# Nanobody replacements against the phosphocarrier protein HPr

Target, the phosphocarrier protein HPr from Desulfobulbaceae: MTVLQKEMKVGIHCGVHGRVAVKLAEIAEKNKVDMEIISEKEQVNCRSILEVLGLALVQGSHICVRAEGKQAAKALITVKSLLAGQKI

Starting nanobody binder, numbered sequentially along the chain: QVQLQESGGGLVQAGGSLRLSCAASGSISSIGVTGWYRQAPGKEREFVAGITRAGRTHYADSVKGRFTISRDNAKNTVYLQMNSLKPEDTAVYYCAVVLRYWDPELGRYRSSGPYWGQGTQVTVSS

Predicted complex (target, then binder):
Amino acid sequence: MTVLQKEMKVGIHCGVHGRVAVKLAEIAEKNKVDMEIISEKEQVNCRSILEVLGLALVQGSHICVRAEGKQAAKALITVKSLLAGQKI
Amino acid sequence: QVQLQESGGGLVQAGGSLRLSCAASGSISSIGVTGWYRQAPGKEREFVAGITRAGRTHYADSVKGRFTISRDNAKNTVYLQMNSLKPEDTAVYYCAVVLRYWDPELGRYRSSGPYWGQGTQVTVSS
């Protein structure tokens, strides 16, 4: 259906830690999207908390987030806000 | 291809401590992340702690400061030291691993899993 991707920067001071990884999985589930993070030479599924943690993303990391589904645009907006350290 | 054996669960009084072990065998060189989840009766399985290949550790807010995840590479074993246990920590604790593969067609590492152990019961009495 709809496939969108967007470059994002991790703005969270402590990086993508456990709570952020849980929220990423929740965003994918709530919006019914197939969502992945692409970082350098790695690609992981956002619904998998352990895969996301394995990326070891820190503040300032540049990533590409890809979402597939009817709500892909909404999901990417929400992810961008989350990674900027905003309440979602 | 990878087998996980949890141990160390049991019955303990509130305020006590337990150490869980997760011994891995098989295709262990492919393990990228190891973690612990737990599931209380009637609830969904929830993330507890994880340790990456590089040794970075992560915790759920509810256990931060009380639980410590660590790894002994010589034994291929990951531990969860659980201190200051509370009745709400009562659950079956599951070890999980995510395997990491190089995909030459995509030129990227991909992941498979999580692969689960059988679980070990932790019961904290008041």

All structures and binding outcomes here were computed predictions, with no experiments behind them.

## Tyr59 to Pro

Following the replacement of Tyr59 with Pro in the binder's CDR2 loop, the complex showed greatly improved predicted binding. Both tyrosine and proline only grazed target Gly18, so the contacts did not explain the gain. Proline restricts the backbone and may have favored a useful local shape. This mutant became the current lead.

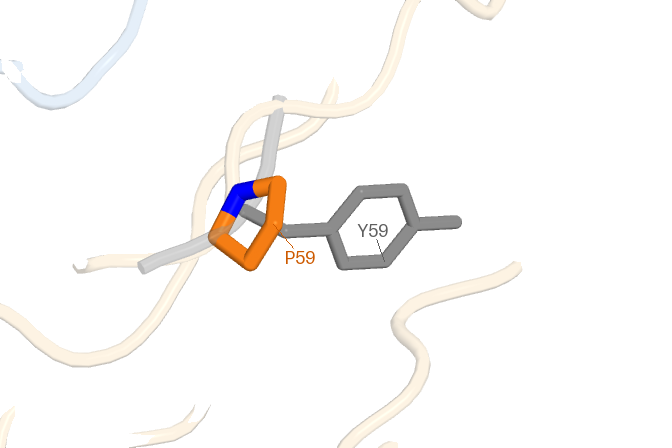
Binder Tyr59 to Pro, with the old side chain in gray and the new in orange; target residues, blue in other close-ups, were too distant to draw. The close-ups each come from a single predicted structure, whose polar contacts are dashed; the text follows the consensus of the predictions, so the two can differ.

## Arg100 to Gly

Against the current lead, the Arg100 to Gly mutant lost heavily on predicted affinity. This arginine in the binder's CDR3 had formed a salt bridge with target Glu42, and with glycine the binder could not be placed reliably. Removing the charge pair probably cost the loop an anchor. Arg100 was kept.

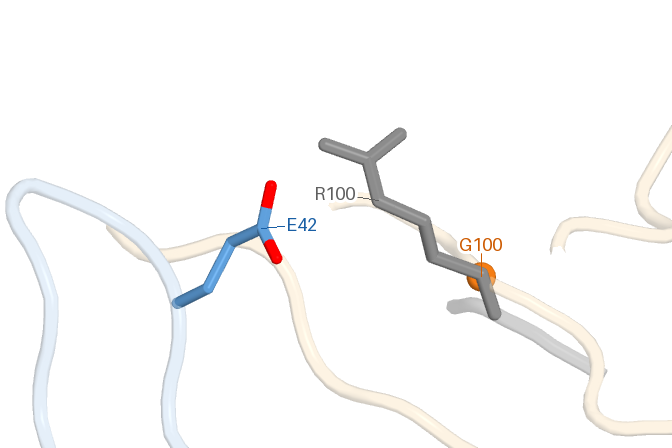
Binder Arg100 to Gly, with target Glu42.

## Gly35 to Tyr

When Gly35 to Tyr was put into the binder's CDR1, predicted affinity fell sharply. Glycine had lain just within reach of target Leu50, and the mutant gave no dependable bound structure. There was probably too little room for an aromatic ring against this target helix, and the replacement was dropped.

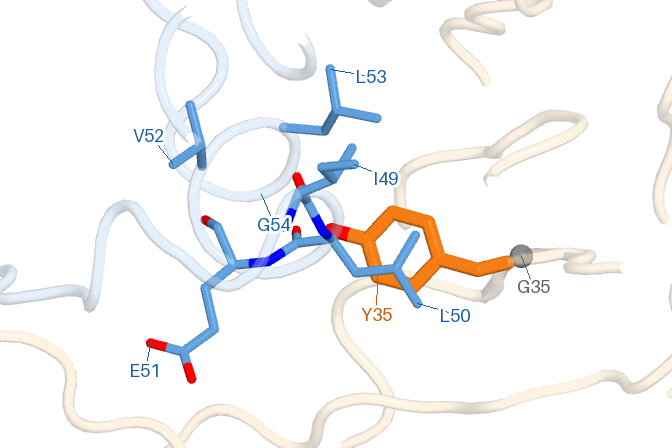
Binder Gly35 to Tyr, laid onto the earlier design's pose, with target Ile49 through Gly54.

## Arg108 to Leu

The Arg108 to Leu replacement in CDR3 enhanced predicted affinity. Arginine had rested against target Ile38 and Lys41 and hydrogen-bonded to target Gln43, whereas leucine packed against Lys41 and Gln43. Nearby, binder Tyr109 gained contact with target Glu42, and binder Arg110 lost contact with target Gln43.

Leucine may have suited this spot because it could lie along the carbon portions of those side chains without bringing a positive charge near the lysine. The mutant became the current lead, carrying Pro59 and Leu108.

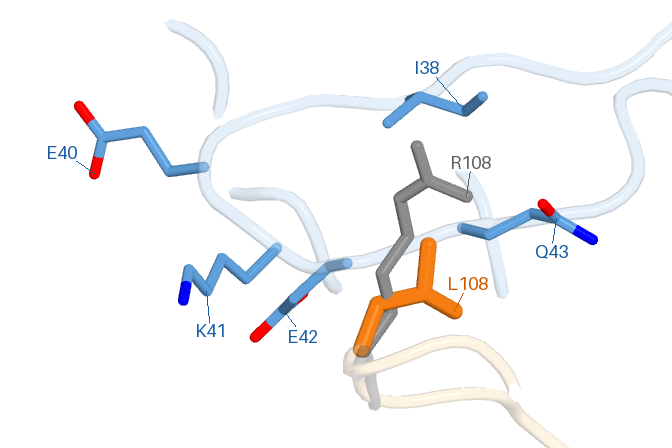
Binder Arg108 to Leu, with target Ile38 and Glu40 through Gln43.

## His58 to Tyr

Taken alone, the His58 to Tyr mutant was predicted to bind about as tightly as the current lead. Either ring at this CDR2 position lay against target His17 and Leu53, suggesting that tyrosine could fill the same role. Binder Arg100 added packing against target Glu42, while binder Phe47 lost touch with target Val22. His58 stayed.

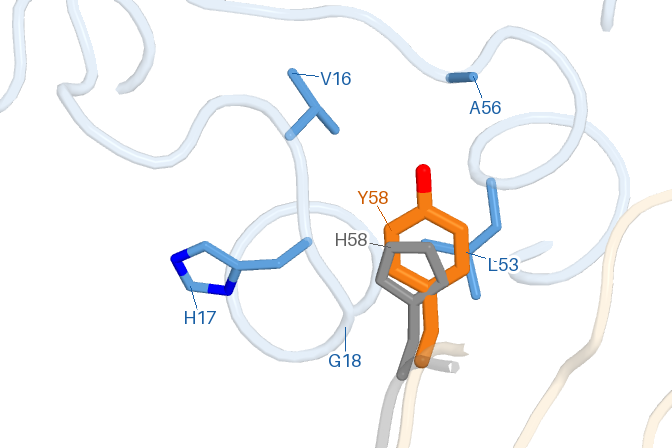
Binder His58 to Tyr, with target residues including His17 and Leu53.

## Val33 to Asn

Val33 to Asn in CDR1 gave a binder expected to be far poorer than the current lead. Asparagine kept valine's contact with target Leu50 and added a hydrogen bond to its backbone. However, binder Phe47 came away from target Val22 and Leu50, and binder His58 from target His17. The new bond probably could not repay the cost of placing a polar amide against a hydrophobic patch. Val33 was retained.

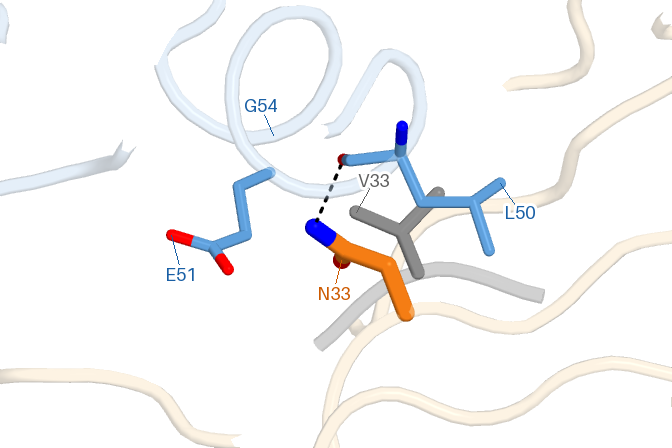
Binder Val33 to Asn, with target Leu50, Glu51 and Gly54.

## Arg100 to Tyr

Following Arg100 to Tyr, the complex showed severely impaired predicted binding. The salt bridge to target Glu42 gave way to packing against target Val44 and a hydrogen bond to the backbone of target Glu51. Binder Val33 also reached target Gly54 and binder Ser111 hydrogen-bonded to target Glu51, although binder Phe47 lost target Val22. The added contacts apparently could not stand in for the charge pair, and the current lead was unchanged.

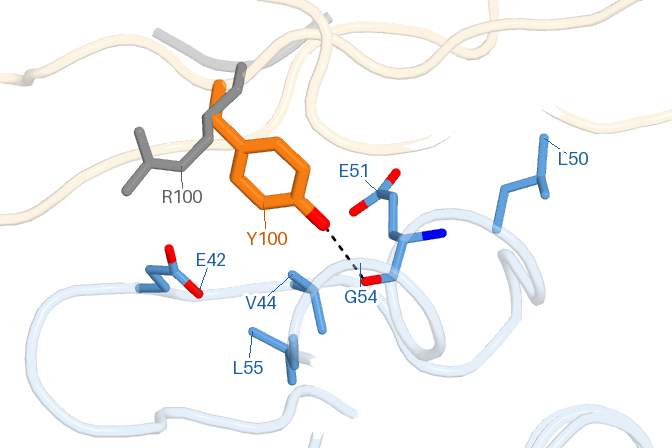
Binder Arg100 to Tyr, with target residues including Glu42, Val44 and Glu51.

## Gly50 to Phe

Compared with the current lead, the Gly50 to Phe mutant lost by a wide margin on predicted affinity. This CDR2 glycine had only brushed target Leu50, and no trustworthy complex emerged with phenylalanine. Although a hydrophobic ring is a good chemical match for leucine, its bulk probably kept the surfaces from meeting. Binder Gly50 was kept.

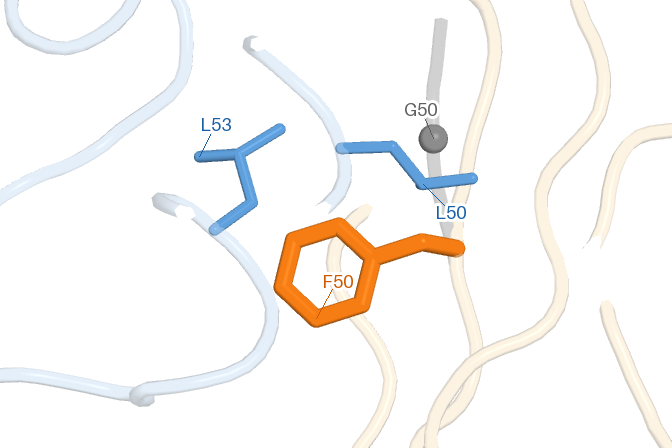
Binder Gly50 to Phe, with target Leu50 and Leu53.

## Gly113 to Lys

With Gly113 to Lys in the binder's CDR3, predicted affinity fell. Glycine had made marginal contact with target Glu51, but lysine found no lasting partner, despite being opposite in charge to that glutamate. Binder Phe47 also lost its packing against target Leu50, so the effect may have been indirect, through the shape of the loop. The replacement was not carried forward.

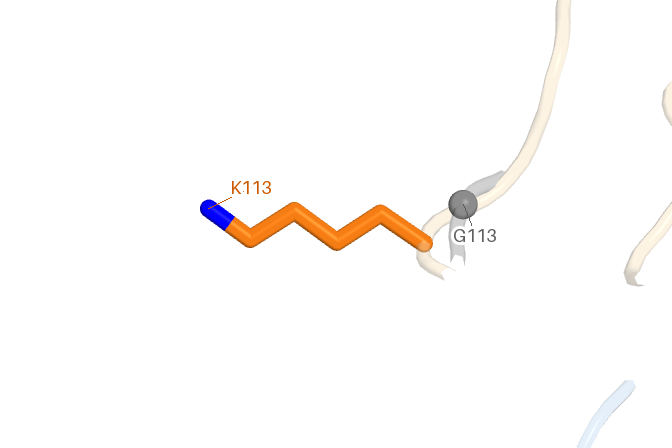
Binder Gly113 to Lys, with no target residue near enough to draw.

## His58 to Phe

The His58 to Phe replacement was roughly neutral for predicted affinity. Phenylalanine preserved the contacts with target His17 and Leu53, suggesting that a flat ring mattered more than histidine's polar atoms.

Elsewhere, binder Val33 met target Gly54, binder Arg56 hydrogen-bonded to the backbone of target Ala56, and binder Arg100 added packing against target Glu42. Binder Phe47 and Asp61 lost their packing against target Val22 and Arg19, respectively. The current lead kept His58.

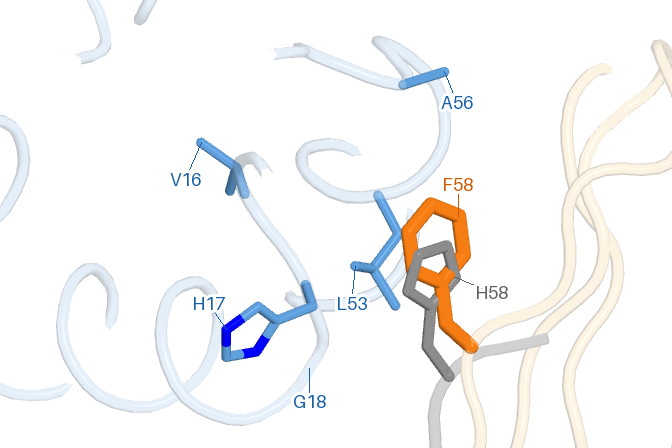
Binder His58 to Phe, with target residues including His17, Leu53 and Ala56.

## Ser111 to Asn

On its own, Ser111 to Asn in CDR3 was predicted to give tighter binding than the current lead. Serine had rested against target Glu51. Asparagine held that contact and added a hydrogen bond to target Glu42, with nothing lost elsewhere. Its longer side chain probably brought a donor within reach of the same carboxylate that paired with binder Arg100. This mutant became the current lead, with Pro59, Leu108 and Asn111.

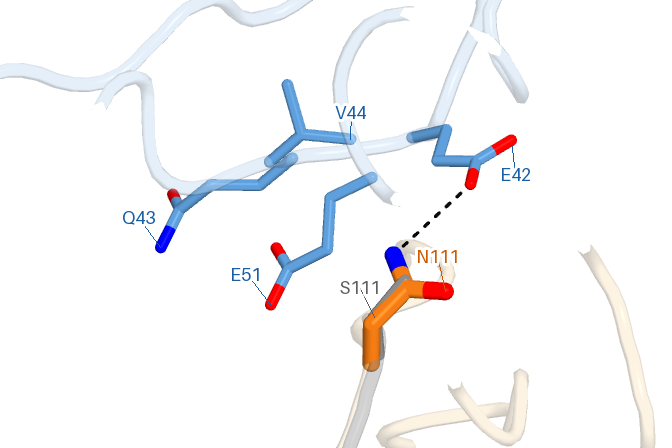
Binder Ser111 to Asn, with target Glu42, Gln43, Val44 and Glu51.

## Pro114 to Asp

Pro114 to Asp in CDR3 made a binder predicted to be poorer than the current lead. Proline had no consistent contact with the target. Aspartate hydrogen-bonded to target Ser48 but placed a negative charge near target Glu51. Binder Asn111 switched its hydrogen bond from target Glu42 to the backbone of target Gln43, and binder Trp102 gained contact with target Lys41. Repulsion and the displaced bond plausibly outweighed the additions. Pro114 stayed.

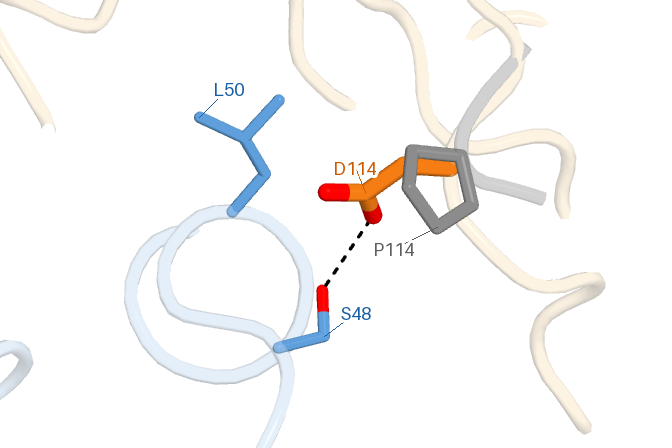
Binder Pro114 to Asp, with target Ser48 and Leu50.

## Val33 to Asn, with Asn111 present

After Val33 to Asn was made in the lead that now carried Asn111, the complex showed impaired predicted binding, though by a smaller margin than before. Asparagine again kept valine's contact with target Leu50 and bonded to its backbone. This time no other contacts were lost, which suggested that the polar side chain itself was a poor fit. Valine was retained.

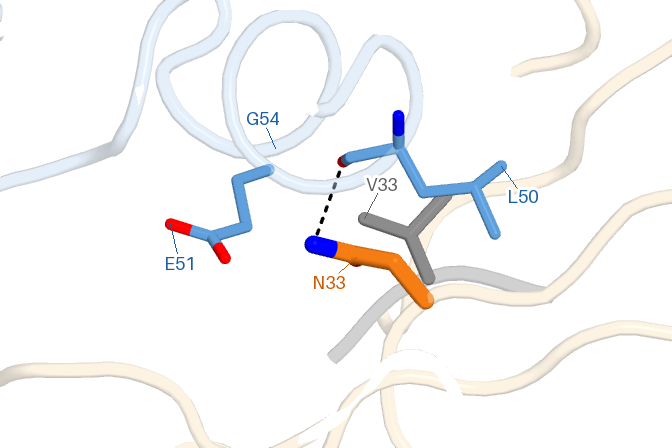
Binder Val33 to Asn, alongside target Leu50, Glu51 and Gly54.

## Gly35 to Ala

Against the current lead, the Gly35 to Ala mutant lost badly on predicted affinity. The added methyl group turned a glancing contact with target Leu50 into direct packing, but binder Phe47 and Asp61 no longer packed against target Val22 and Arg19, respectively. Together with the tyrosine result, this suggested that even a small side chain here could disturb how the binder sat. Gly35 was kept.

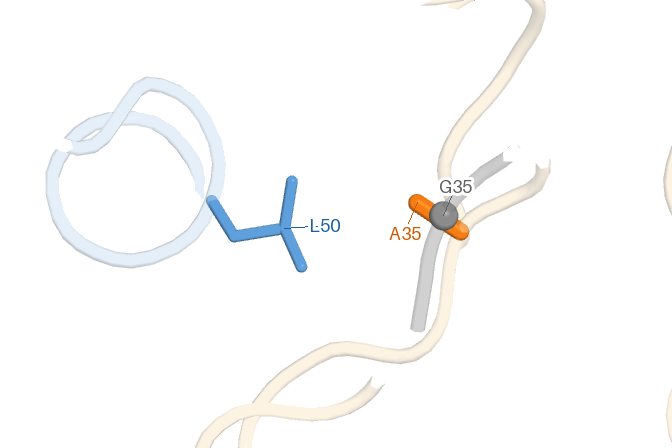
Binder Gly35 to Ala, with target Leu50.

## His58 to Ile

When His58 to Ile was introduced, predicted affinity dropped steeply. Isoleucine still met target His17 and Leu53 and also reached target Gly18. However, binder Phe47 lost target Val22, and binder Asn111 lost its hydrogen bond to target Glu42. Since tyrosine and phenylalanine had both been tolerated, the branched shape was a likelier cause than hydrophobicity. The mutant was set aside.

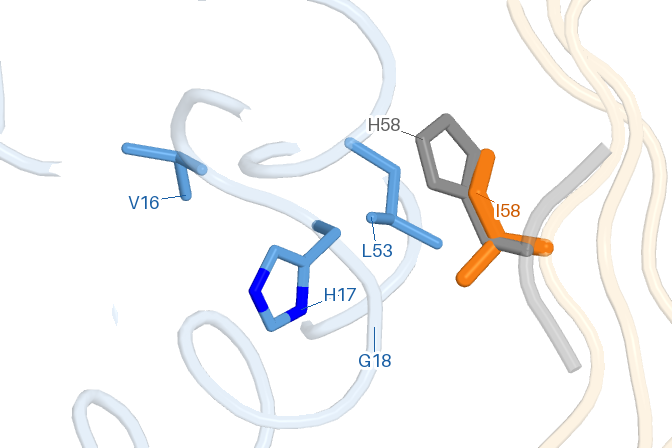
Binder His58 to Ile, with target Val16, His17, Gly18 and Leu53.

## Asn111 to Thr

The Asn111 to Thr replacement greatly reduced predicted affinity. Threonine still lay against target Glu51, but hydrogen-bonded to that residue instead of target Glu42. Like the original serine, it was probably too short to reach Glu42, and a bond to the other glutamate appeared to be no substitute. Asn111 remained in the current lead.

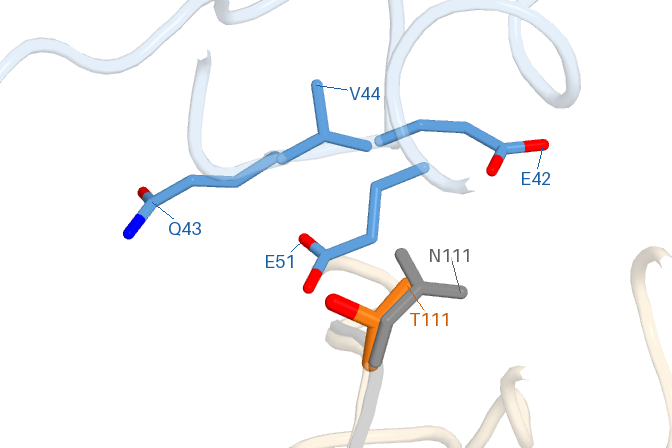
Binder Asn111 to Thr, with target Glu42, Gln43, Val44 and Glu51.

## Arg100 to Asn

Taken alone, the Arg100 to Asn mutant was expected to bind far less tightly than the current lead. The salt bridge with target Glu42 dwindled to a faint contact, and binder Asn111 lost its hydrogen bond to the same residue. As with glycine and tyrosine, the result pointed to a need for arginine's combination of length and positive charge. Arg100 was kept.

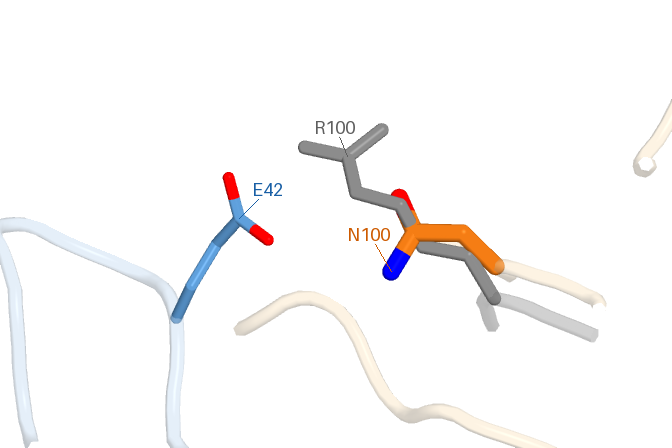
Binder Arg100 to Asn, with target Glu42.

## Leu108 to Arg

Leu108 to Arg, which restored the starting residue, gave a poorer predicted binder than the current lead. Arginine kept leucine's contact with target Lys41 but not with target Gln43. Binder Trp102 gained packing against target Lys41, while binder Tyr109 lost its backbone hydrogen bond with target Gln43. This agreed with the earlier comparison and suggested that leucine helped CDR3 settle along the target strand. Leu108 stayed.

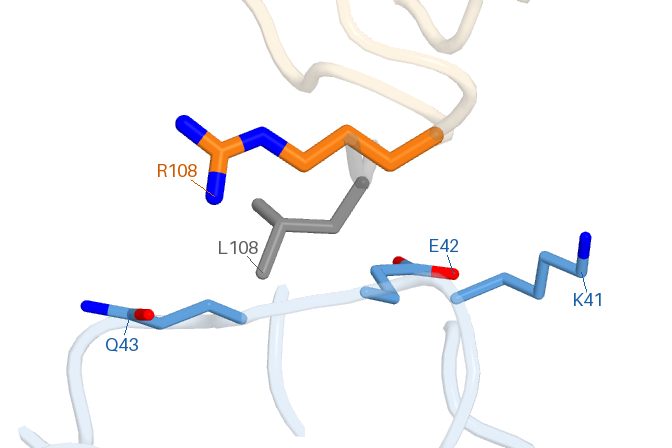
Binder Leu108 to Arg, with target Lys41, Glu42 and Gln43.

## Tyr59 to Pro, Arg108 to Leu and Ser111 to Asn together

The best design overall combined these three replacements. It was predicted to bind far better than the starting nanobody, and its interface was modelled with confidence.

Final sequence: QVQLQESGGGLVQAGGSLRLSCAASGSISSIGVTGWYRQAPGKEREFVAGITRAGRTHPADSVKGRFTISRDNAKNTVYLQMNSLKPEDTAVYYCAVVLRYWDPELGLYRNSGPYWGQGTQVTVSS

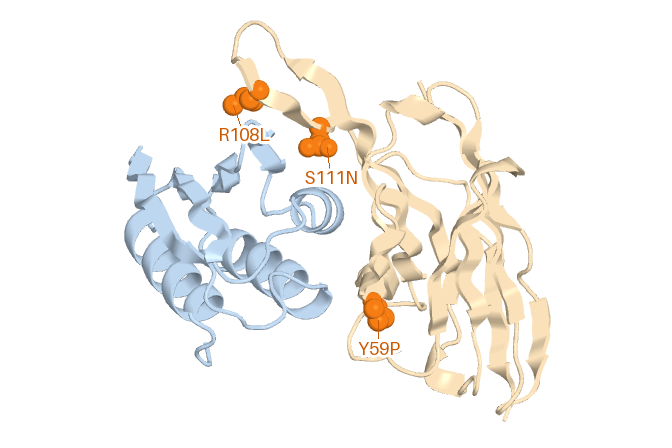
The whole final complex, with the target in pale blue, the binder in pale orange and binder side chains Pro59, Leu108 and Asn111 as orange spheres.

## What the predictions favored against HPr

On the target's helical face, the predictions favored close hydrophobic packing. Binder Val33, Val98 and the framework residues Tyr37 and Phe47 surrounded target Leu50, with Phe47 also covering target Val22, Ile49 and Leu53. Binder position 58 was best served by a flat ring against target His17 and Leu53, with His, Tyr and Phe about equal. Binder Asp61 rested against target Arg19, and proline was favored at binder position 59 for reasons the contacts did not reveal.

Along the target strand, the predictions favored specific polar pairing. Target Glu42 took a salt bridge from the long, positive binder Arg100 and a hydrogen bond from the amide of binder Asn111. Binder Tyr109 paired backbone to backbone with target Lys41 and Gln43, while the uncharged binder Leu108 packed against them.

The binder changes to avoid, by these predictions, were side chains added at Gly35 or bulk at Gly50, a polar amide at 33, a branched residue at 58, loss of the charge at 100, arginine at 108, threonine at 111, lysine at 113 and a negative charge at 114 near target Glu51. Several of these added a hydrogen bond or a packing contact and still fared worse, so the predictions favored preserving the fit around target Leu50 and the bonds to target Glu42 over simply adding contacts.